# Reading a nanobody interface on an ANTAR domain-containing protein

The target is an ANTAR domain-containing protein from Streptomyces, and the sequence shown may be only one domain of it. ANTAR domains are best known as RNA-binding modules in bacterial regulatory proteins.

Target sequence: MHWSTEPARADDVITRVQSVIASKATLEIAKGMIAQYADTTITEAAQLLTAYARQRRLRLTDTVQALVTRGMNPAAVVEAKPRT

The binder is a nanobody of 117 residues, numbered straight along the chain rather than by an antibody scheme.

Starting design: DVQLVESGGGVVQPGGSLRLSCVASGYTSGISSMGWYRQAPGKEREKVAHIYTIGVIFYADSAKGRFTISRDESKNTVYLQMNSLRPEDTAAYYCRARNFGRGLDYWGQGTLVTVSS

The two are predicted to dock like this:
Amino acid sequence: MHWSTEPARADDVITRVQSVIASKATLEIAKGMIAQYADTTITEAAQLLTAYARQRRLRLTDTVQALVTRGMNPAAVVEAKPRT
Amino acid sequence: DVQLVESGGGVVQPGGSLRLSCVASGYTSGISSMGWYRQAPGKEREKVAHIYTIGVIFYADSAKGRFTISRDESKNTVYLQMNSLRPEDTAAYYCRARNFGRGLDYWGQGTLVTVSS
Repeated sequence: MHWSTEPARADDVITRVQSVIASKATLEIAKGMIAQYADTTITEAAQLLTAYARQRRLRLTDTVQALVTRGMNPAAVVEAKPRT
Repeated sequence: DVQLVESGGGVVQPGGSLRLSCVASGYTSGISSMGWYRQAPGKEREKVAHIYTIGVIFYADSAKGRFTISRDESKNTVYLQMNSLRPEDTAAYYCRARNFGRGLDYWGQGTLVTVSS
């Protein structure tokens, strides 16, 4: 049995599926963090998060990861000012 | 401390328009959201619209398409343009400002809007 030489296509698919699931879960966590901070709905939190990433020219996934790993406080999103 | 002063309420006919203003004064640097609520006699206070400093805007379903919220950040002022007014829009309208960093909410004294034929 060879445990690591060249992952089968099934292993590659599993890794990609797990990555997508983790990304969706991380996004919902980030929305929840913002919604709790702003005392508002998940829908409103998603709009705040999207507006923040867009105005800062950040990838949404990078912003989400920063929030979930505590590299970024939800305050930064909710209290953001427009870029000048 | 922050103080909110509403103005622009009055009596109008159905189909008319009003523009409400809310001026924030005092320690306003931490305000990240401003908006409007209303309370009709015998009813609970309800959200109408609000705006975050980043420019995100929310409207209640009853306000969509008829009301427009806007902000003059330089004057710490938020406006509510109310068009196509209906009798059910009759209420006291209250300004709310939120300082999320300090966990503080501020409310104005309200301005009365009456829509009647």

Every structure and every binding outcome described here was computed; none was measured at the bench. Whether any of these designs really binds is unknown.

## How the starting design sat

The modelled nanobody used all three of its loops against a surface built from helices and the short loops joining them. CDR2 did most of the work. Its H50 and Y52 both hydrogen-bonded to the target's E44, and Y52 also lay against L48 and V78. V56 covered Q47 and L48, while F58 rested on E44. At the CDR2 tip, T53 reached the backbone of A80, and I54 nestled against the target's own Y52, Q55 and A80, with backbone hydrogen bonds to Q55 and A80.

In CDR3, F100 touched Y37, A38 and V78, R98 hydrogen-bonded to the backbone of A38, and the backbone of G101 bonded to E79. S32 in CDR1 also touched E79. Behind the loops, the framework residue K47 formed a salt bridge with E44. Two acidic target residues, E44 and E79, therefore sat among apolar neighbours, and that mixture frames what follows. Each variant is compared with the parent sequence, meaning the best design so far.

## Residue 58 and the CDR3 loop

After F58E, the binder was predicted to hold on to the target more loosely than the parent sequence did. F58, at the end of CDR2, had rested against the target's E44. The mutation put a second negative charge close to that glutamate, and repulsion between the two probably explains the loss. The parent sequence stayed as it was.

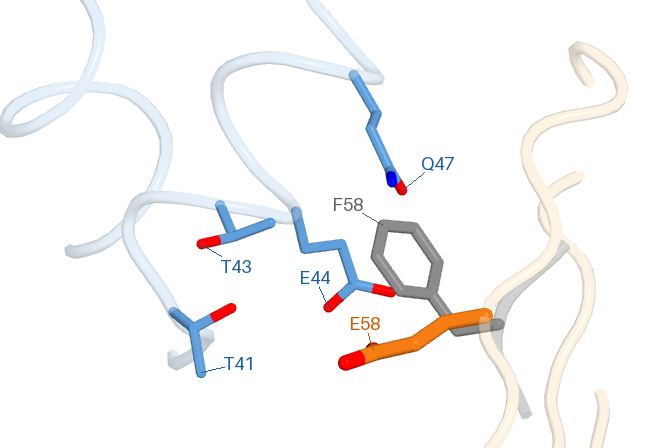
F58E, with the old side chain in gray, the new one in orange and the target's T41, T43, E44 and Q47 in blue. Only one of the repeated predictions is pictured each time, with dashes for its possible hydrogen bonds; the text follows the consensus of the predictions, so the two can differ.

G101I was predicted to render the binder less potent at binding the target than the parent sequence. The backbone hydrogen bond from residue 101 to E79 survived, and the new side chain also lay against E79. An apolar isoleucine is a poor partner for a charged carboxylate, which may be why the extra contact did not help. The mutation was not kept.

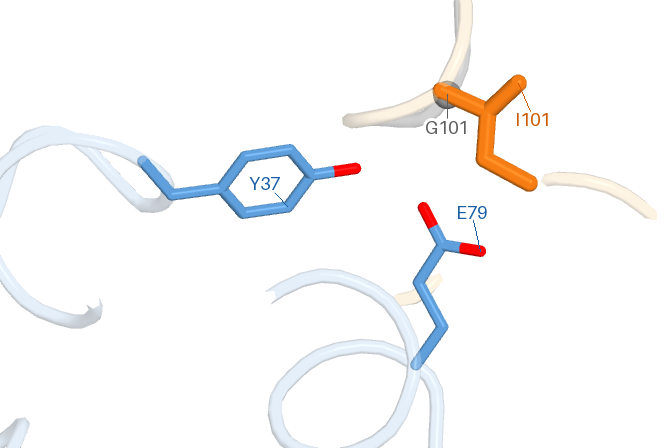
G101I in CDR3, shown with Y37 and E79 of the target.

Next to the parent sequence, the F100Q variant was predicted to bind the target worse. F100 had touched Y37, A38 and V78. Q100 kept only Y37 from that set, though its side chain gained a hydrogen bond to the backbone of A38. Elsewhere, H50 lost both its hydrogen bond and its packing with E44, and Y52 lost its packing there. The new bond apparently did not make up for these losses. F100 remained in the parent sequence.

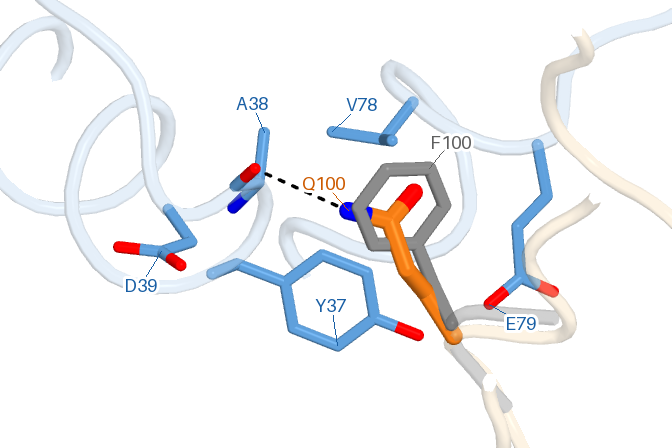
F100Q in CDR3, shown with the target's Y37, A38, D39, V78 and E79.

## CDR1 and its neighbours near E79

S32E/T53F/F58Y/G101V likely made the binder a far looser one than the parent sequence, according to the prediction. Before the change, S32 touched E79, T53 hydrogen-bonded to the backbone of A80, F58 rested on E44, and the backbone of G101 bonded to E79. The model could not place this variant reliably, so its new contacts cannot be read. A glutamate at 32 would bring negative charge towards E79, a plausible handicap, but four mutations arrived together and none can be singled out. The variant was dropped.

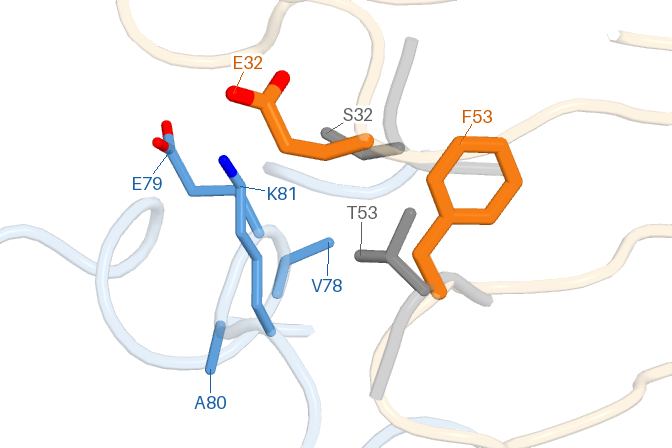
T53F and S32E, shown with the target's V78, E79, A80 and K81.

With S32K, predicted binding was expected to stay about level with the parent sequence. The lysine still touched E79, as the serine had, but it also came close to the target's K81. Attraction to the glutamate may have been offset by repulsion from the lysine. With no clear gain, S32 stayed.

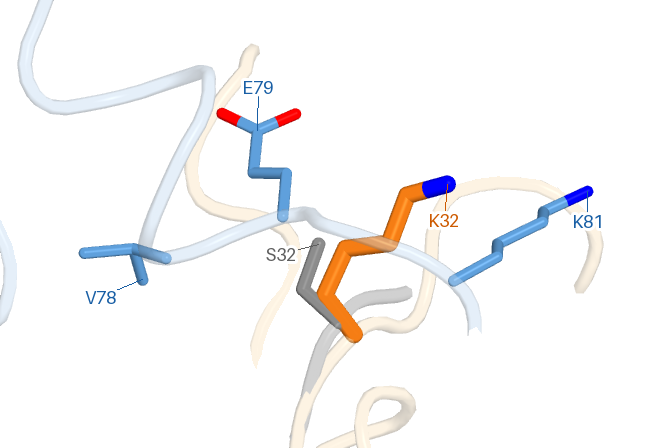
S32K in CDR1, shown with V78, E79 and K81 of the target.

Entry note: the S32L variant of this binder was predicted to bind the target less tightly than the parent sequence. Leucine made no steady contact with the target, whereas S32 had touched E79; an apolar side chain has little to offer a charged residue. The surroundings shifted too. Y52 gained a hydrogen bond to T40, T53 one to the backbone of V78, and F100 a backbone one to E79. Against that, H50 lost its contacts with E44 and R98 lost its bond to the backbone of A38. The parent sequence was unchanged.

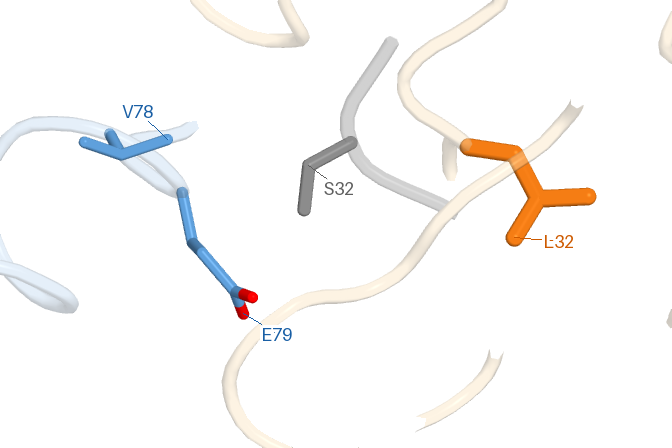
S32L in CDR1, shown with the target's V78 and E79.

## Residue 58 again, then residues 33 and 100

After F58N, the binder was predicted to hold on to the target more tightly than the parent sequence did. N58 still rested against E44, as the phenylalanine had, and now hydrogen-bonded to it as well. Asparagine is polar but uncharged, so it can pair with the glutamate without the repulsion expected of E58. As the only mutation here, it can take the credit for the predicted gain. F58N became part of the parent sequence.

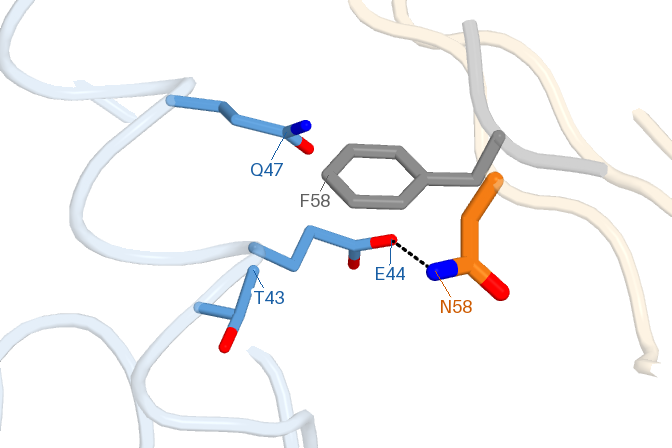
F58N at the end of CDR2, shown with T43, E44 and Q47 of the target.

S33I/F100L was predicted to render the binder more potent at binding the target than the parent sequence. Residue 33 in CDR1 had no steady contact with the target before or after. L100 kept F100's contacts with Y37 and A38 but gave up those with V78 and E79, and S32 no longer touched E79. The listed contacts shrank, so they do not explain the improvement, and the two mutations were not separated. Both were carried forward.

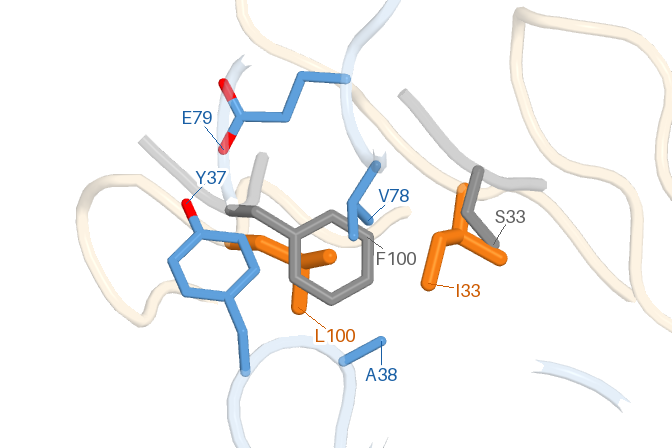
F100L and S33I, shown with the target's Y37, A38, V78 and E79.

## The CDR2 tip and its surroundings

Next to the parent sequence, the S29L/T53S/N58E/G101R variant was predicted to bind the target worse. S29 had made only marginal contact with K81, and L29 made none that was steady. S53 kept threonine's hydrogen bond to the backbone of A80. R101 formed a salt bridge with E79 and lay against A75, while I54 moved its contacts from Q55 towards V78 and E79. E58 found a hydrogen bond to T40 but again sat close to E44, and that repulsion may have outweighed the new salt bridge. The mutations were not tested apart, and none was kept.

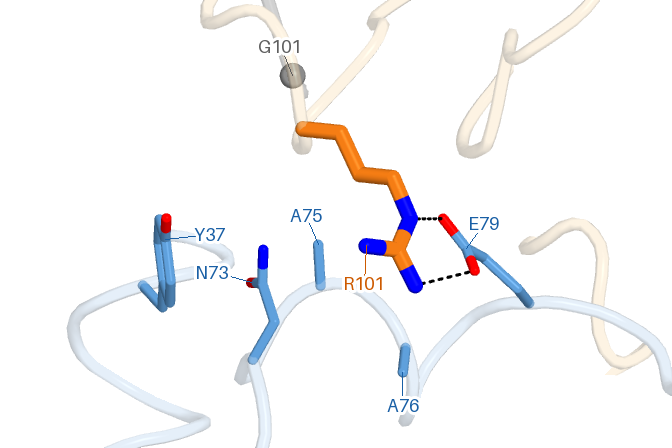
G101R in CDR3, shown with the target's Y37, N73, A75, A76 and E79.

S29T/T53S/I54F/G101Y likely made the binder a far looser one than the parent sequence, as modelled. In the parent sequence, I54 lay against A51, Y52, Q55 and A80 of the target and held backbone hydrogen bonds to Q55 and A80. T53 bonded to the backbone of A80, G101 used its backbone to reach E79, and S29 did little. No dependable arrangement emerged for the variant, so what replaced these contacts is unknown. Two of the mutations added large aromatic rings, which may have been hard to fit. All four were discarded.

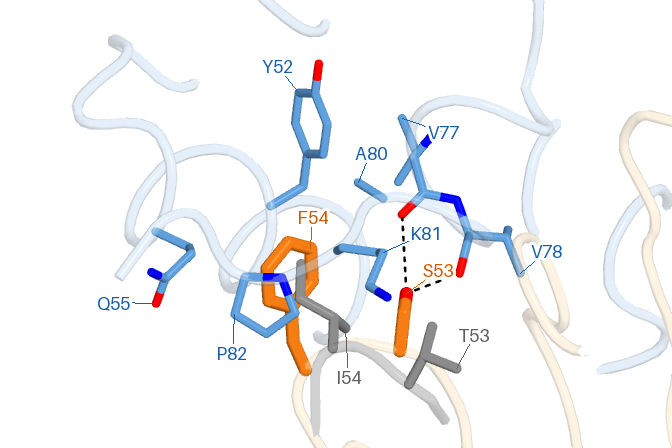
I54F and T53S, shown with the target's Y52, Q55, V77, V78, A80, K81 and P82.

With I54F/G101F, predicted binding was expected to fall far below that of the parent sequence. The same two sites were involved: I54, tucked against the target's A51, Y52, Q55 and A80, and G101, bonded to E79 through its backbone. Here too the modelled pose was too uncertain to read. Bulk is again a reasonable suspicion, but the variant does not show which phenylalanine mattered more. I54 and G101 stayed.

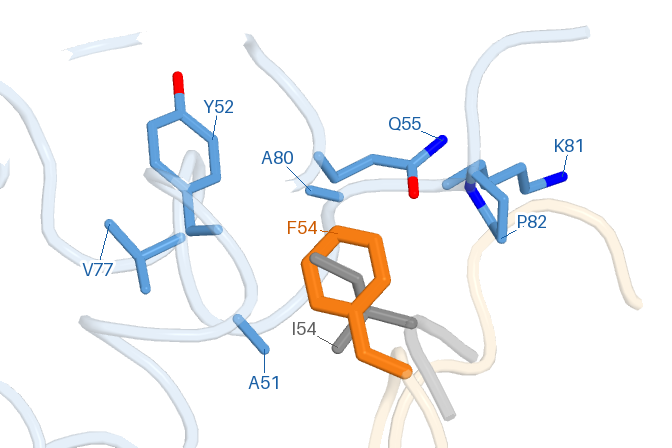
I54F at the CDR2 tip, shown with the target's A51, Y52, Q55, V77, A80, K81 and P82.

Entry note: the Y52W/T53K/V56I/G101Q variant of this binder was predicted to bind the target more tightly than the parent sequence. W52 kept the binder's hydrogen bond to E44 and its contacts with E44, L48 and V78, then added A38 and T40. K53 exchanged threonine's bond to the backbone of A80 for a salt bridge with E79, and also lay against A80 and K81. I56 added A51 to Q47 and L48, and Q101 rested on E79 in place of glycine's backbone bond.

Nearby, S32 gained a hydrogen bond to E79 and R98 a salt bridge with D39, while I54 lost its contacts with A80 and N58 its bond to E44. A wider aromatic surface and a positive charge facing E79 are likely contributors, though the four mutations were not separated. All became part of the parent sequence.

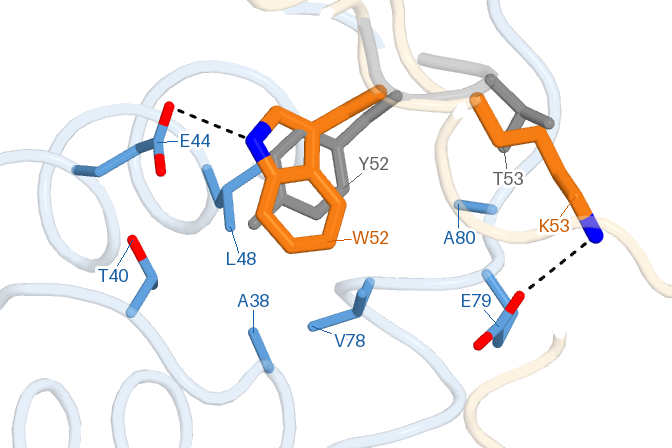
Y52W and T53K, shown with the target's A38, T40, E44, L48, V78, E79 and A80.

## Residue 56 and the CDR3 loop

After I56L, the binder was predicted to hold on to the target about as tightly as the parent sequence did. L56 kept Q47 and L48 but lost A51, while I54 regained its packing and backbone hydrogen bond with A80. Leucine and isoleucine are similar in size and equally apolar, which fits the level result. I56 stayed.

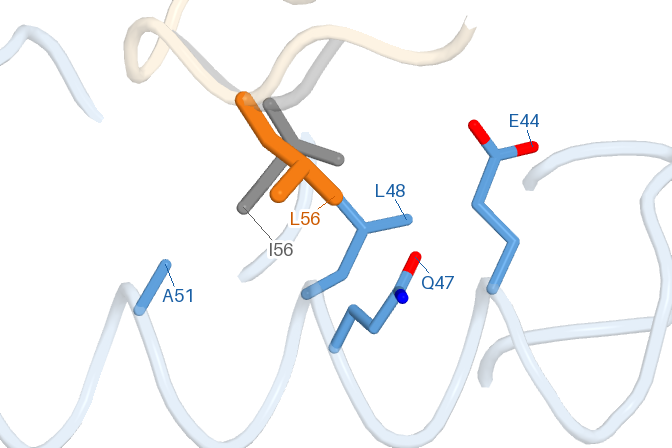
I56L in CDR2, shown with the target's E44, Q47, L48 and A51.

I56V/Q101G was predicted to render the binder about as potent at binding the target as the parent sequence. V56, a little smaller, touched Q47 and L48 but not A51. G101 gave up the glutamine's contact with E79 and made a backbone hydrogen bond to Y37 instead. These modest exchanges may simply have balanced out. The parent sequence did not change.

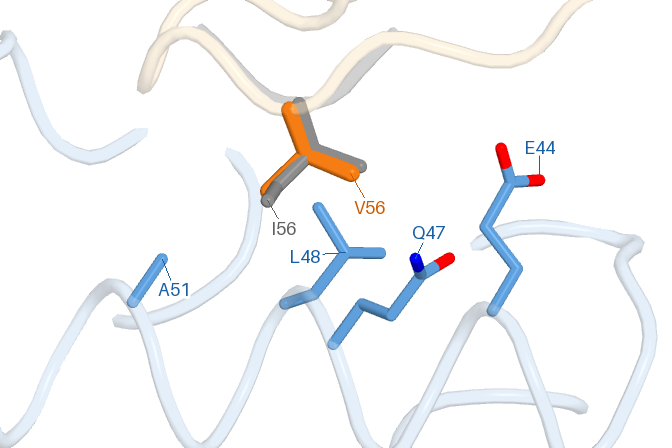
I56V in CDR2, shown with E44, Q47, L48 and A51 of the target.

Next to the parent sequence, the Q101G variant was predicted to bind the target about equally well. Without the glutamine side chain, residue 101 only grazed Y37 and E79, yet I54 recovered its packing and backbone hydrogen bond with A80. On its own, then, the glutamine appeared to add little. Q101 was nonetheless retained, since its removal brought no clear gain.

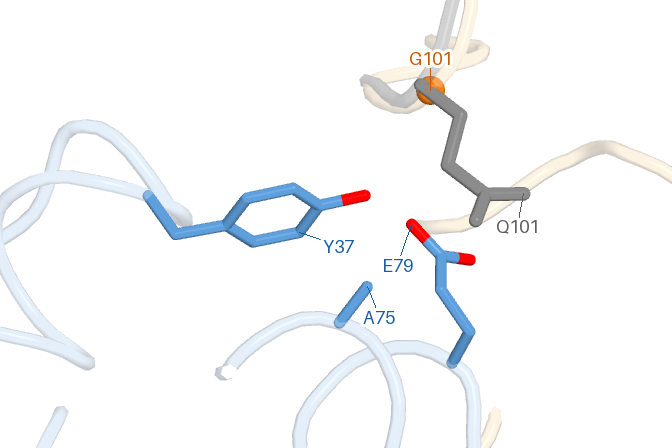
Q101G in CDR3, shown with the target's Y37, A75 and E79.

I56V/N58S/R98T/L100K likely made the binder neither tighter nor looser than the parent sequence, by prediction. V56 again lost only A51, and residue 58 had slight contact with E44 both before and after. T98 gave up arginine's salt bridge with D39. K100 still lay against Y37 and A38 and added a side-chain hydrogen bond to the backbone of A38, while I54 regained packing on A80. The new contacts may have offset the lost salt bridge, but the group cannot show how much each change weighed. None was adopted.

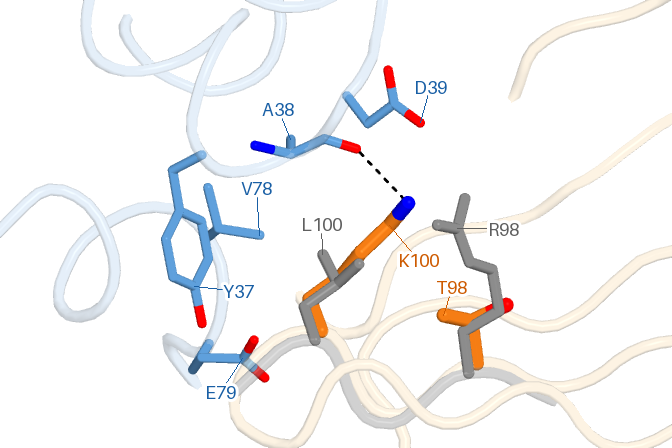
L100K and R98T, shown with the target's Y37, A38, D39, V78 and E79.

With H50Y/I56P/R98Y/L100D, predicted binding was expected to drop far below that of the parent sequence. H50 had hydrogen-bonded to E44, I56 had covered Q47, L48 and A51, R98 had paired with D39, and L100 had lain against Y37 and A38. The prediction offered no reliable pose to compare. Aspartate would put a negative charge where an apolar leucine had met Y37 and A38, a likely mismatch, but any of the four could have contributed. The variant was set aside.

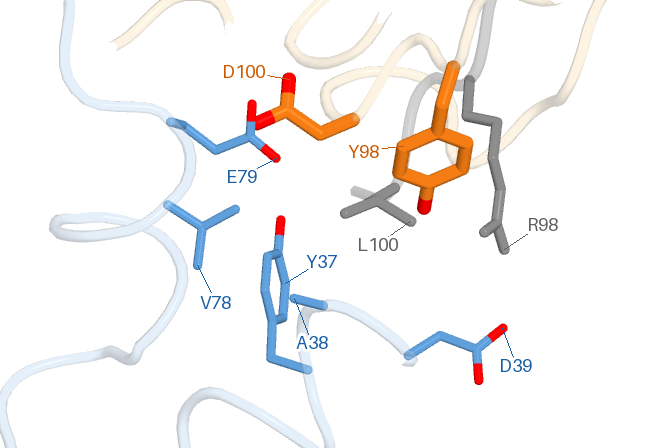
R98Y and L100D, laid onto the earlier design's pose, with the target's Y37, A38, D39, V78 and E79.

Entry note: the W52M/L100R variant of this binder was predicted to bind the target far less tightly than the parent sequence. W52 had spanned A38, T40, E44, L48 and V78 and hydrogen-bonded to E44; L100 had covered Y37 and A38. The variant's own placement was too doubtful to interpret. Methionine has neither tryptophan's aromatic surface nor its hydrogen-bonding group, a probable cost, although the effect of L100R was not isolated. Both parent residues stayed.

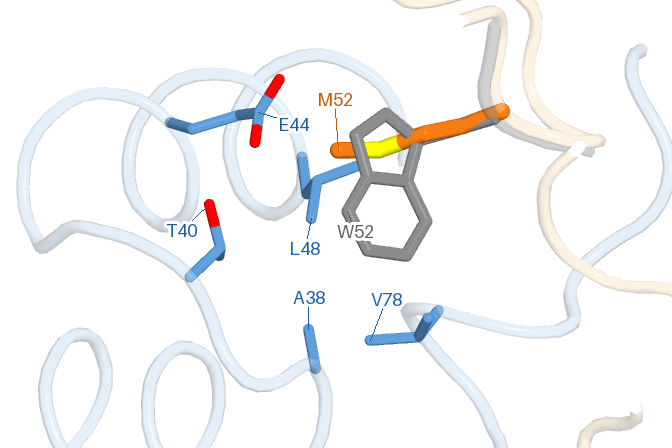
W52M, laid onto the earlier design's pose, with the target's A38, T40, E44, L48 and V78.

## The CDR1 loop beside E79

After G30K/S32H, the binder was predicted to hold on to the target far more loosely than the parent sequence did. K30, like G30, made only slight contact with E79. H32 kept serine's hydrogen bond to E79 and gained contact with V78, but K53 and Q101 no longer lay against E79. Larger side chains may have crowded this spot, yet the contact changes look too small to account for so large a drop. The parent sequence was kept.

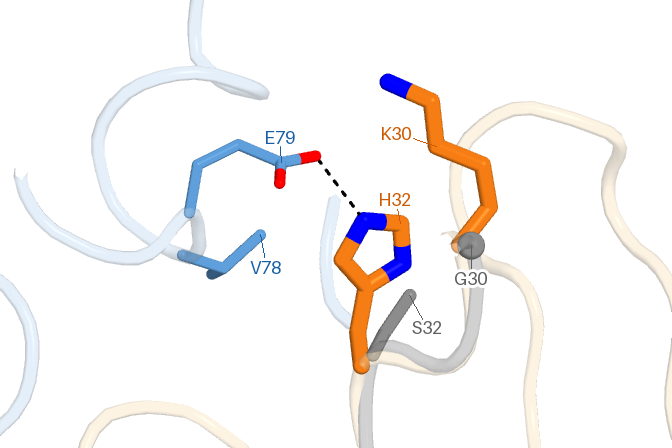
S32H and G30K in CDR1, shown with the target's V78 and E79.

## The final interface

The best design overall was therefore the parent sequence set by Y52W/T53K/V56I/G101Q, which also carried S33I, F58N and F100L. It was predicted to bind far better than the starting design, through a confidently modelled interface.

Final design: DVQLVESGGGVVQPGGSLRLSCVASGYTSGISIMGWYRQAPGKEREKVAHIWKIGIINYADSAKGRFTISRDESKNTVYLQMNSLRPEDTAAYYCRARNLQRGLDYWGQGTLVTVSS

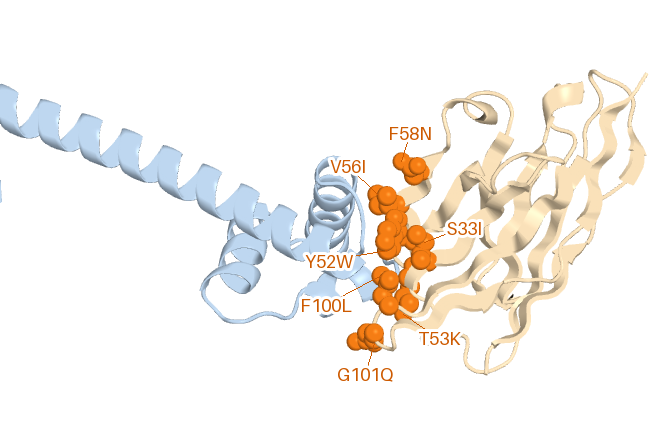
The whole final complex, with the target in pale blue, the binder in pale orange and the side chains that differ from the start as orange spheres.

## What this target asks of a binder

The predictions favor a binder that answers the target's acidic residues with polar or positive groups and covers the apolar surface between them. Around E44, the clearest lesson comes from residue 58: asparagine improved on phenylalanine by itself, and glutamate was worse by itself. Serine was tolerated within a group. Negative charge is best avoided there.

Residue 52 appears to want a broad aromatic that can also hydrogen-bond to E44. Tryptophan came with a gain and methionine with a large loss, though each had company. At 53, lysine facing E79 came with the same gain as W52, so its share is uncertain. At 54, isoleucine suits the patch around A51, Y52 and Q55; phenylalanine appeared only in variants with large losses, each time beside an aromatic at 101.

Residue 56 needs a modest apolar side chain over Q47 and L48, and isoleucine, leucine and valine all seemed acceptable. Residue 100 should cover Y37 and A38. Leucine served well, lysine was tolerated in a group, glutamine was worse than phenylalanine by itself, and aspartate and arginine appeared only in failing groups.

Near E79, restraint is favored. Glycine and glutamine were interchangeable at 101, while isoleucine there was predicted to weaken binding. Serine at 32 was matched by lysine but not by leucine, and histidine at 32 fared badly alongside G30K. The salt bridge from R98 to D39 may help, but a group that lacked it still held level. Above all, these predictions caution against adding bulk or negative charge simply to gain contacts.